# Side-chain changes in a minibinder against a DUF1508 domain-containing protein

The target is a DUF1508 domain-containing protein from Gammaproteobacteria, and the sequence used may represent one domain of it.

Target sequence: MATIFVIQNQHGHYLGKQQQWLDGRDKRLLFRTTHSDEVANVIFEQSSKDIHLRAQALACELDDNNQPIVKPGPPILSDTPSLFDDETTATADDTAPPASDDDISDT

The site is one face of a target helix and its flanking loops, which an 80-residue minibinder meets with two helices.

Starting binder sequence: SSDERERRELLEHLRDQKMKFAMAAETIKEFEEKYKREEDKERRRRMKNIKNNIRKQKGLFLKNIIGLKEAIEEVERRMQ

Predicted structure:
């Protein structure tokens, strides 16, 4: 059967197509490639953005629906009363690059 | 003891960054060898682009290594 690569981090989660980390329950959302050079490239890119990241390529087989056979990681729960979900104020990326140098303040 | 814990954590990050730097350097060498043997023009262009991007990431790992060494030196000065 064909071999495909996915990317797993130190928590047992998998890189998604939108560069988020997922538990792997929805295999259709996972980044995957048959090219080991592409997977290496993505791992280095992710690693340079996050000093804590420990990621690895996993060689997987495909199931009957052509989806990677992966072991699901710990569940990512969104409806628990978790105060940490409020920390995902995800608007930080919409206008940031040109105005990020506050050192130019008038002192 | 707080300074010793901070120093230990910085040293762990430094070791991880050195390992990532070495892995990137090794991967670049592997791509250069494969590039010499690849005859398909599109694959050569793709391999060259990926190699250049990994070289960029290697540079970022080096920048982190330098910053970590400076942070460790600062902690060590506080500890005498």
């Amino acid at each position: 059967m064909a071999t495909i690569f996915v990317i797993q981090n130190q928590h047992g989660h998998y890189l998604g197509k939108q560069q988020q980390w997922l538990d792997g329950r929805d295999k259709r959302l996972l980044f995957r490639t048959t090219h080991s050079d592409e997977v290496a490239n993505v791992i280095f890119e992710q690693s340079s953005k996050d000093i804590h990241l420990r990621a690895q390529a996993l060689a997987c087989e495909l199931d009957d629906n052509n989806q990677p056979i992966v072991k699901p990681g710990p569940p990512i729960l969104s409806d628990t009363p978790s105060l940490f979900d409020d920390e995902t104020t995800a608007t930080a990326d919409d206008t940031a690059p040109p105005a990020s140098d506050d050192d130019i303040s008038d002192t | 003891s707080s300074d010793e814990r901070e120093r230990r954590e910085l040293l762990e990050h430094l070791r991880d960054q050195k390992m990532k730097f070495a892995m990137a350097a090794e991967t670049i060498k592997e791509f250069e060898e494969k590039y010499k043997r690849e005859e398909d023009k599109e694959r050569r262009r793709r391999m060259k682009n990926i190699k250049n991007n990994i070289r960029k990431q290697k540079g970022l790992f080096l920048k982190n290594i330098i910053g970590l060494k400076e942070a460790i030196e600062e902690v060590e000065r506080r500890m005498q």

Target Phe44 lies at the centre of the site, surrounded by binder Met23, Ala24 and Thr27 from helix 1 and Ile54, Gln57 and Phe61 from helix 2. To one side, the target presents Asn41 and the acidic Asp37 and Glu38. To the other, Ser47 and Ser48 lead into a loop carrying Ile51 to Arg54.

All structures and effects described here come from computation, not from experiment. Each design is compared with the reference, the best design up to that point, beginning with the starting binder.

## 1. Phe61Gln

Phe61Gln is predicted to destabilize the complex and is not kept. In the reference, this helix 2 phenylalanine rests against target Phe44, Ser47 and Ser48. With glutamine, the binder cannot be placed reliably on the target, which suggests that a flexible polar amide is a poor substitute for the flat hydrophobic ring.

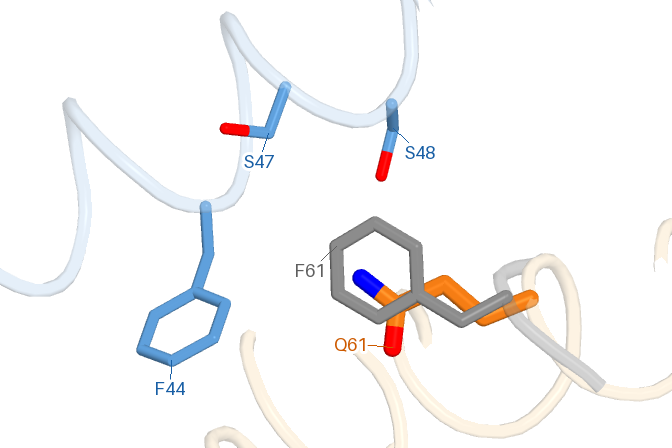
Phe61Gln with target Phe44, Ser47 and Ser48, showing the old side chain in gray, the new one in orange and target residues in blue. Dashes in these pictures mark polar contacts in a single prediction; the description keeps to bonds found in a majority of the models.

## 2. Met47Leu

With Met47Leu, predicted affinity is higher, and this design becomes the reference. Both side chains only graze target Asp37 from helix 2, so the contacts do not explain the gain. Leucine is less flexible and suits helices well, and it may steady this part of the binder.

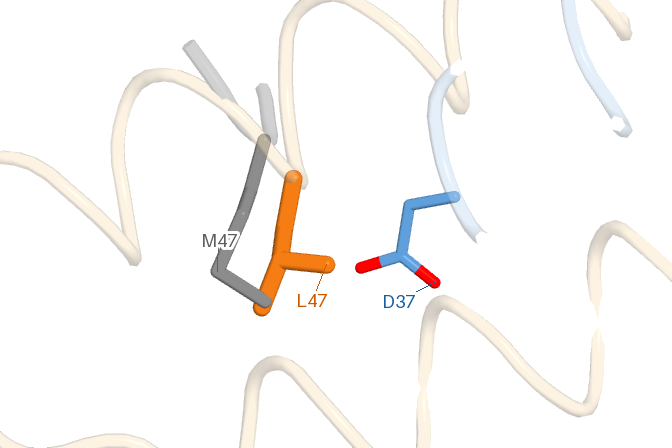
Met47Leu beside target Asp37.

## 3. Ile54Gln + Leu60His

The Ile54Gln + Leu60His design is predicted to bind much more weakly and is set aside. In the reference, binder Ile54 lies against target Asn41 and Phe44, and binder Leu60 against target Ser48. The variant has no dependable bound arrangement. Making both helix 2 positions polar probably removes useful hydrophobic packing, although their separate costs are unknown.

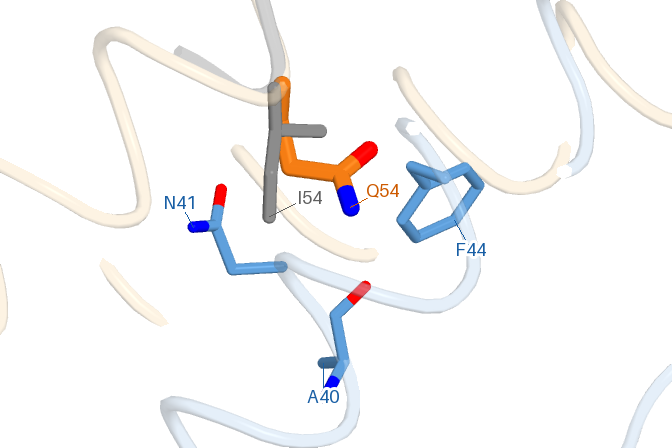
Ile54Gln, laid onto the earlier design's pose, with target Ala40, Asn41 and Phe44.

## 4. Ala24Gly

Ala24Gly is predicted to destabilize the complex strongly, so alanine stays. Its methyl group on helix 1 touches target Phe44, and without it the binder's placement becomes uncertain. Glycine may both leave a gap beside the ring and loosen the helix.

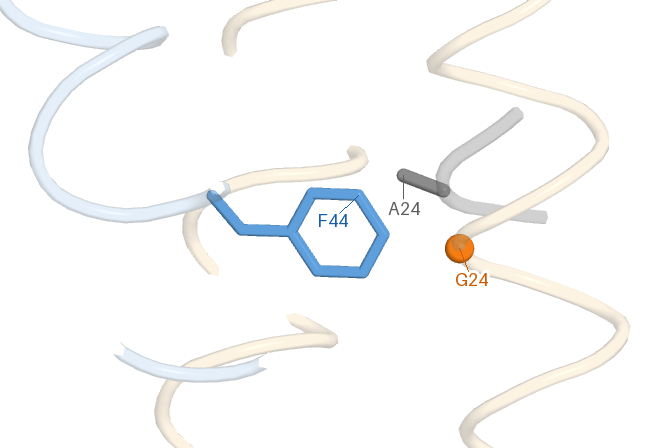
Ala24Gly next to target Phe44.

## 5. Gln17Ile

Gln17Ile leaves predicted affinity about the same, and the reference stands. Either residue on helix 1 contacts Ile51 in the target loop. A more hydrophobic partner might seem a better match for isoleucine, but the methylene groups of glutamine may already supply what this peripheral contact needs.

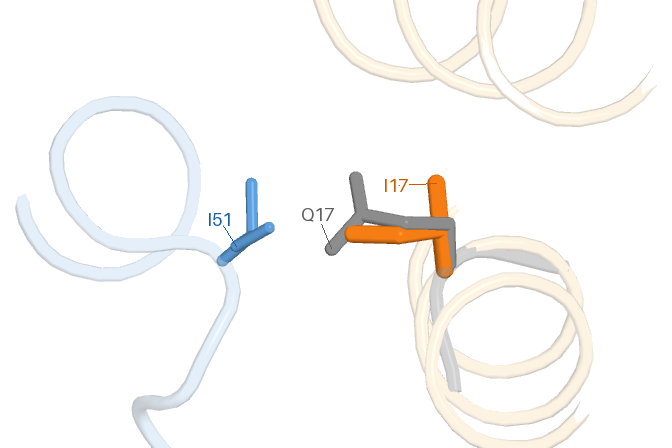
Gln17Ile with target Ile51, the old binder laid onto the new pose.

## 6. Ile50Thr

The Ile50Thr design is predicted to bind about as tightly as the reference and is not adopted. Threonine, also branched near the backbone, preserves the helix 2 contacts with target Asp37 and Asn41. Elsewhere, binder Arg46 replaces binder Lys34 in a salt bridge to Asp37, and binder Lys20 gains a hydrogen bond to the backbone of target Ser47. This polar end of the site appears to accept a hydroxyl group readily.

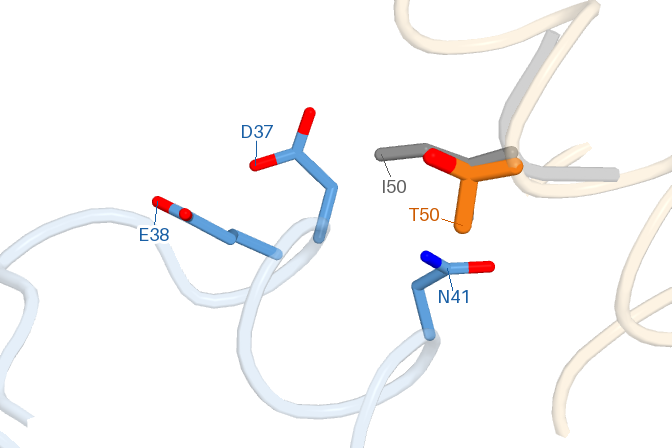
Ile50Thr among target Asp37, Glu38 and Asn41.

## 7. Met23Leu + Phe61Tyr

Predicted affinity is far lower with Met23Leu + Phe61Tyr, and neither change is kept. Both original residues contact target Phe44, and binder Phe61 also reaches target Ser47 and Ser48. No trustworthy complex emerges for the variant. Although the changes are conservative, the branch of leucine or the hydroxyl of tyrosine may crowd a closely fitted region.

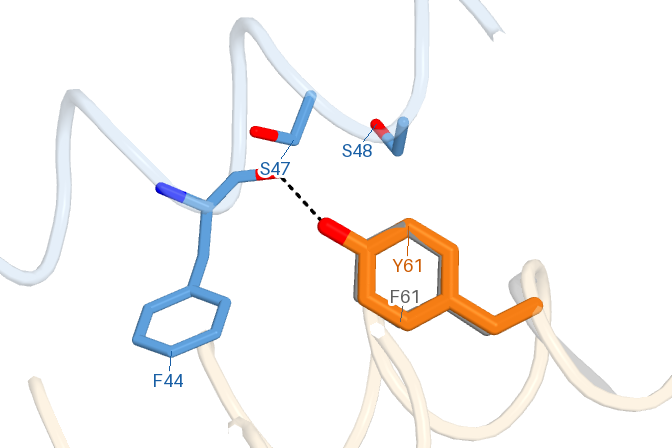
Phe61Tyr with target Phe44, Ser47 and Ser48.

## 8. Ala24Arg

The binder carrying Ala24Arg is predicted to bind far more weakly and is dropped. A long, charged side chain replaces the methyl group that meets target Phe44, and the binding mode is no longer well defined. Together with the glycine result, this suggests that position 24 needs some nonpolar bulk but has little room.

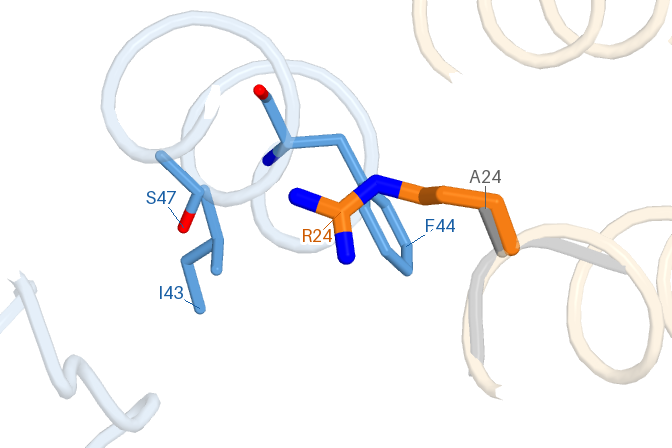
Ala24Arg, laid onto the earlier design's pose, with target Ile43, Phe44 and Ser47.

## 9. Lys20Tyr

Lys20Tyr has little effect on predicted affinity, so lysine remains. From helix 1, it contacts target Ser47 and forms hydrogen bonds to the backbone of Asp50, Ile51 and Leu53. Tyrosine retains only the Ser47 contact. Meanwhile, binder Asn64 gains a hydrogen bond to the backbone of target Ser48 and a contact with Ile51, which may offset the loss.

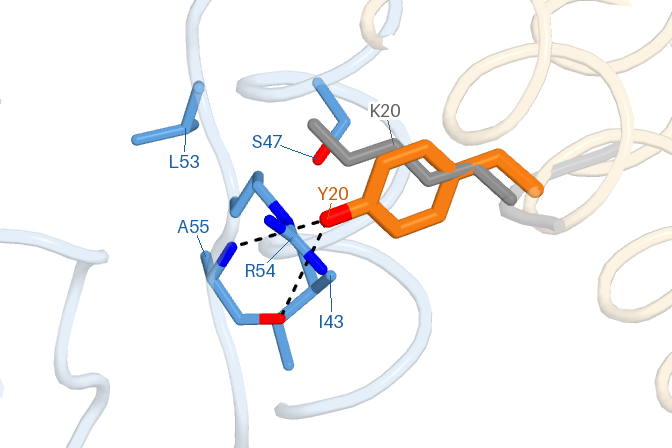
Lys20Tyr with target Ile43, Ser47, Leu53, Arg54 and Ala55, the old binder laid onto the new pose.

## 10. Gln57Tyr + Leu60Ile

Gln57Tyr + Leu60Ile is predicted to stabilize the complex greatly, and both changes enter the reference. Like glutamine, Tyr57 lies across target Phe44, Glu45 and Ser48, though it lacks the hydrogen bond to Ser48. Ile60 maintains leucine's contact with that serine, while binder Asn53 loses its hydrogen bond and packing with target Glu45.

Because the gain comes despite lost hydrogen bonds, a better nonpolar fit along helix 2 is a plausible cause. The comparison does not show which change supplies it.

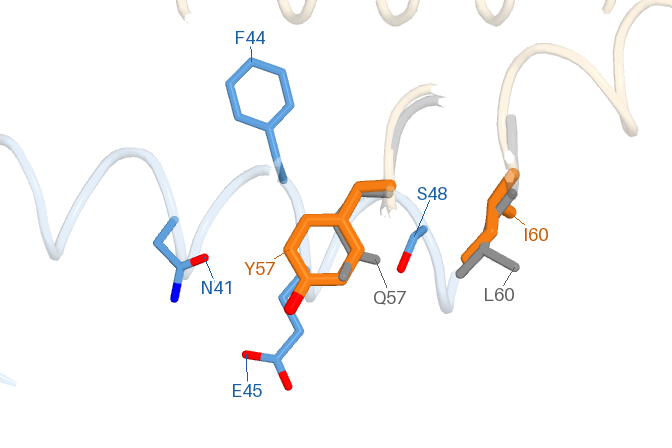
Gln57Tyr + Leu60Ile with target Asn41, Phe44, Glu45 and Ser48.

## 11. Lys20Gln

With Lys20Gln, predicted affinity is essentially unchanged, and the reference is retained. Lysine contacts target Ser47 and donates hydrogen bonds to the backbone of Ile51 and Leu53, whereas glutamine merely brushes Phe44, Ser47 and Leu53. Those bonds seem to add little net stability, perhaps because water competes for the same groups.

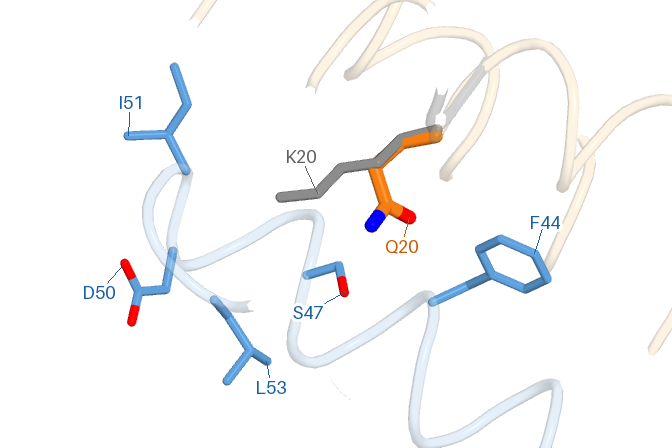
Lys20Gln with target Phe44, Ser47, Asp50, Ile51 and Leu53.

## 12. Phe31Val

The Phe31Val design is predicted to bind much more tightly and becomes the reference. Phenylalanine on helix 1 sits against target Asp37, which the smaller valine hardly reaches. Binder Lys34 gains a hydrogen bond to target Ser36, and binder Arg43 gains a contact with target His35 and a salt bridge to Asp37. Removing a bulky ring from beside a carboxylate probably lets these better-matched polar partners approach.

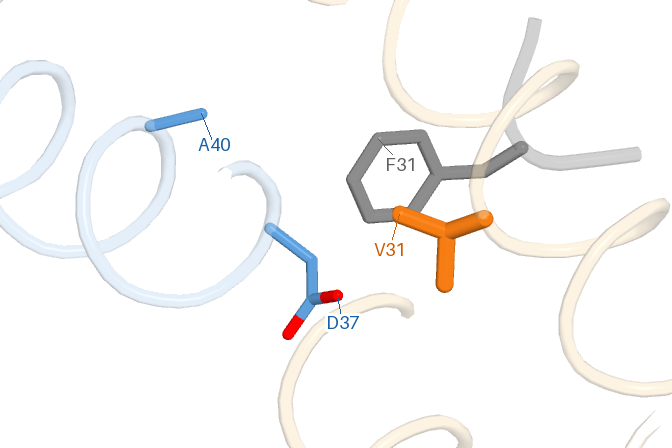
Phe31Val near target Asp37 and Ala40.

## 13. Arg43Ala + Ile54Lys

Arg43Ala + Ile54Lys is predicted to destabilize the complex severely and is rejected. The variant cannot be positioned with confidence. Alanine lacks the reach and charge with which Arg43 engages target His35 and Asp37, and lysine brings a charge to where Ile54 meets target Asn41 and Phe44. Either could be costly, and as in design 3, the effect of replacing Ile54 is not isolated.

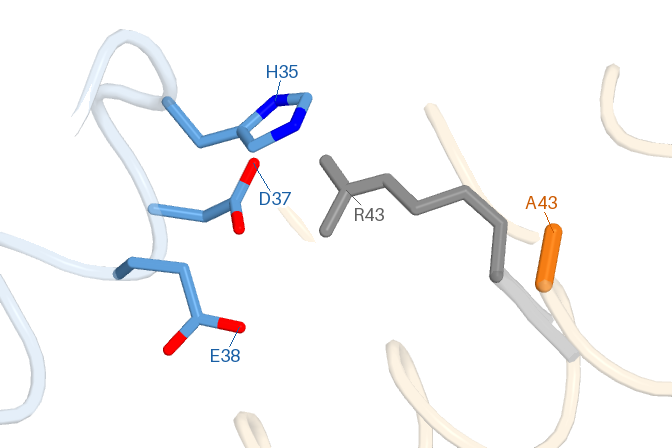
Arg43Ala, laid onto the earlier design's pose, with target His35, Asp37 and Glu38.

## 14. Glu12Gly + Lys56Gly

Predicted affinity holds roughly steady with Glu12Gly + Lys56Gly, which is not carried forward. Glycine at position 12 on helix 1 removes a salt bridge to target Arg54, while position 56 on helix 2 has no persistent target contact before or after. This outlying salt bridge appears dispensable, and glycine seems better tolerated here than beside target Phe44.

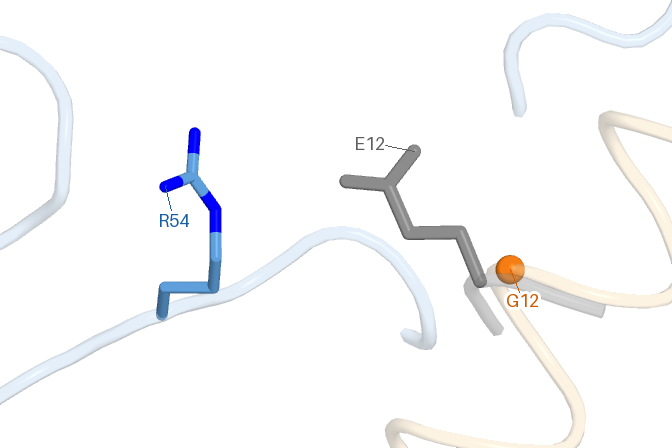
Glu12Gly with target Arg54.

## 15. Tyr57Ile

Tyr57Ile is predicted to leave the stability of the complex about the same, so tyrosine is kept. Isoleucine also contacts target Phe44, Glu45 and Ser48, and binder Asn53 regains its hydrogen bond to Glu45. An aromatic ring therefore seems unnecessary at position 57, where aliphatic packing, perhaps helped by the restored bond, serves about as well.

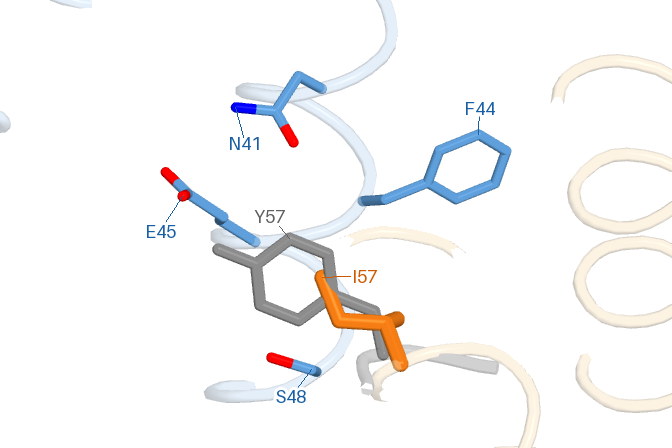
Tyr57Ile with target Asn41, Phe44, Glu45 and Ser48.

## 16. Tyr57Phe + Phe61Trp

For Tyr57Phe + Phe61Trp, predicted affinity is much lower, and the reference stands. Phe57 keeps the contacts of tyrosine, but Trp61 touches target Phe44 and Ser47 without reaching Ser48. Binder Asn53 and Ile54 also lose their interactions with target Asn41, and binder Ile60 parts from Ser48. The larger indole may push helix 2 away. Tryptophan is the likelier cause, since position 57 tolerates isoleucine, but it is not tested alone.

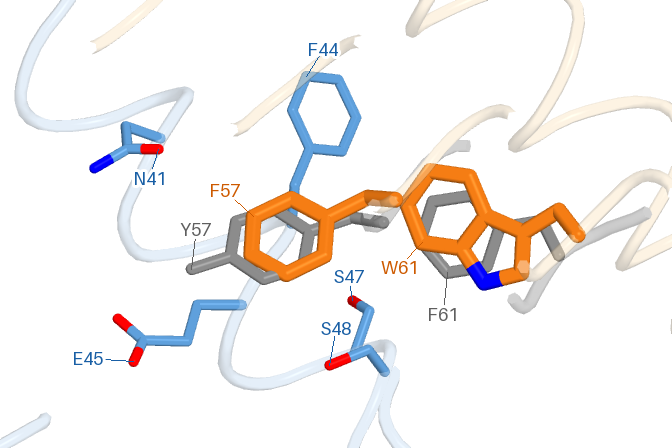
Tyr57Phe + Phe61Trp with target Asn41, Phe44, Glu45, Ser47 and Ser48.

## 17. Leu47Phe + Phe61Ser

The Leu47Phe + Phe61Ser design is predicted to bind far more weakly and is discarded. Binder Leu47 now rests against target Asp37, which phenylalanine only skims. Ser61 makes no lasting target contact, abandoning Phe44, Ser47 and Ser48. On helix 1, binder Gln17 loses target Ile51, and Met23 and Thr27 lose Phe44. Removing the ring at position 61 plausibly loosens the whole central cluster, though Phe47 may contribute.

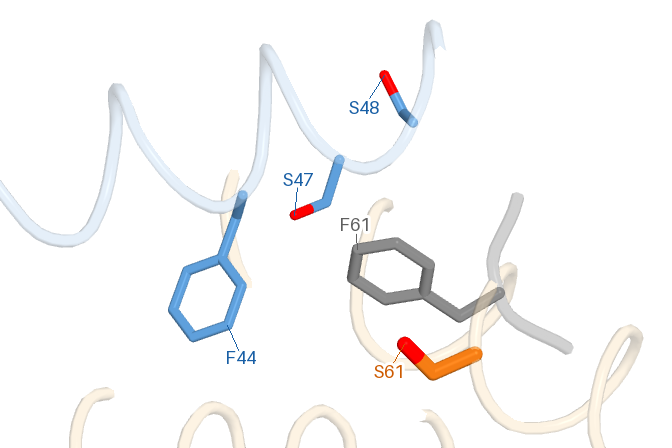
Phe61Ser with target Phe44, Ser47 and Ser48.

## 18. Lys20Leu + Arg55Lys

Lys20Leu + Arg55Lys makes no clear difference to predicted affinity and is not retained. Leu20 keeps the contact with target Ser47 and trades a hydrogen bond to the Leu53 backbone for contact with Phe44. Position 55 on helix 2 does not steadily engage the target in either form. Position 20 again appears to accept varied chemistry.

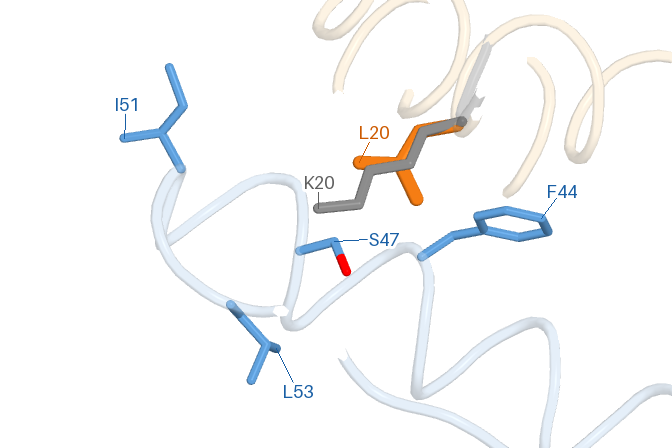
Lys20Leu with target Phe44, Ser47, Ile51 and Leu53.

## 19. Glu12Asp + Glu42Arg

With Glu12Asp + Glu42Arg, the binder is predicted to bind about as tightly as before, and the reference is unchanged. The shorter aspartate loses the salt bridge to target Arg54 and scarcely reaches it, while neither residue at position 42 on helix 2 holds a target contact. This agrees with design 14, where the same bridge seems to matter little.

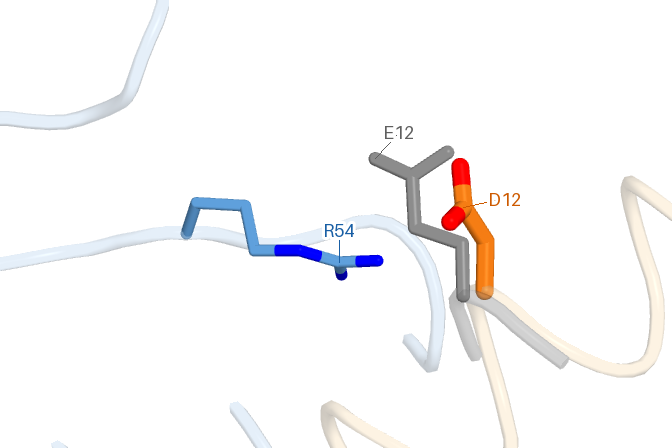
Glu12Asp beside target Arg54.

## The best design and what the target favors

Design 12 is the best overall. It carries Phe31Val + Met47Leu + Gln57Tyr + Leu60Ile, its interface is modelled with confidence, and its predicted affinity is far higher than that of the starting binder.

Final binder sequence: SSDERERRELLEHLRDQKMKFAMAAETIKEVEEKYKREEDKERRRRLKNIKNNIRKYKGIFLKNIIGLKEAIEEVERRMQ

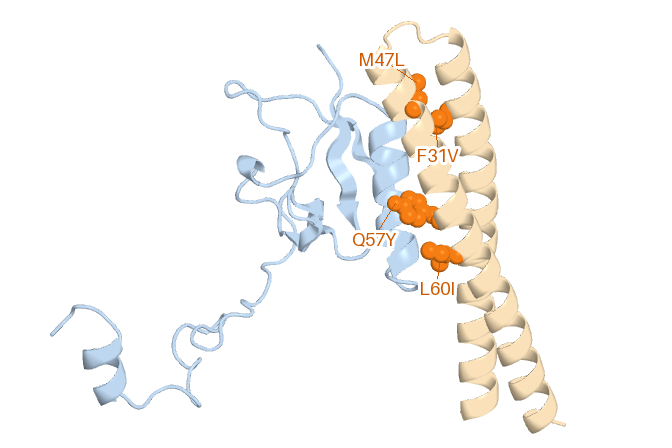
The whole final complex, with the target in pale blue, the binder in pale orange and side chains that differ from the start as orange spheres.

The predictions favor a close, largely nonpolar enclosure of target Phe44 by binder Met23, Ala24, Thr27, Ile54, Tyr57 and Phe61. Alanine is preferred to both glycine and arginine at position 24. Every design that replaces Phe61 fares worse, as do those with polar residues at 54, although most of these carry a second change. With Ile60 alongside, position 57 accepts either tyrosine or isoleucine.

Near target Asp37 and Glu38, the predictions favor a compact valine at binder position 31 and leucine at 47, with the basic Lys34, Arg43 and Arg46 forming salt bridges. Binder positions 12, 17, 20 and 50 tolerate the substitutions tried without a predicted gain. The features to avoid are a bulky ring at position 31 and any change likely to open a gap, add crowding or bury a charge around target Phe44.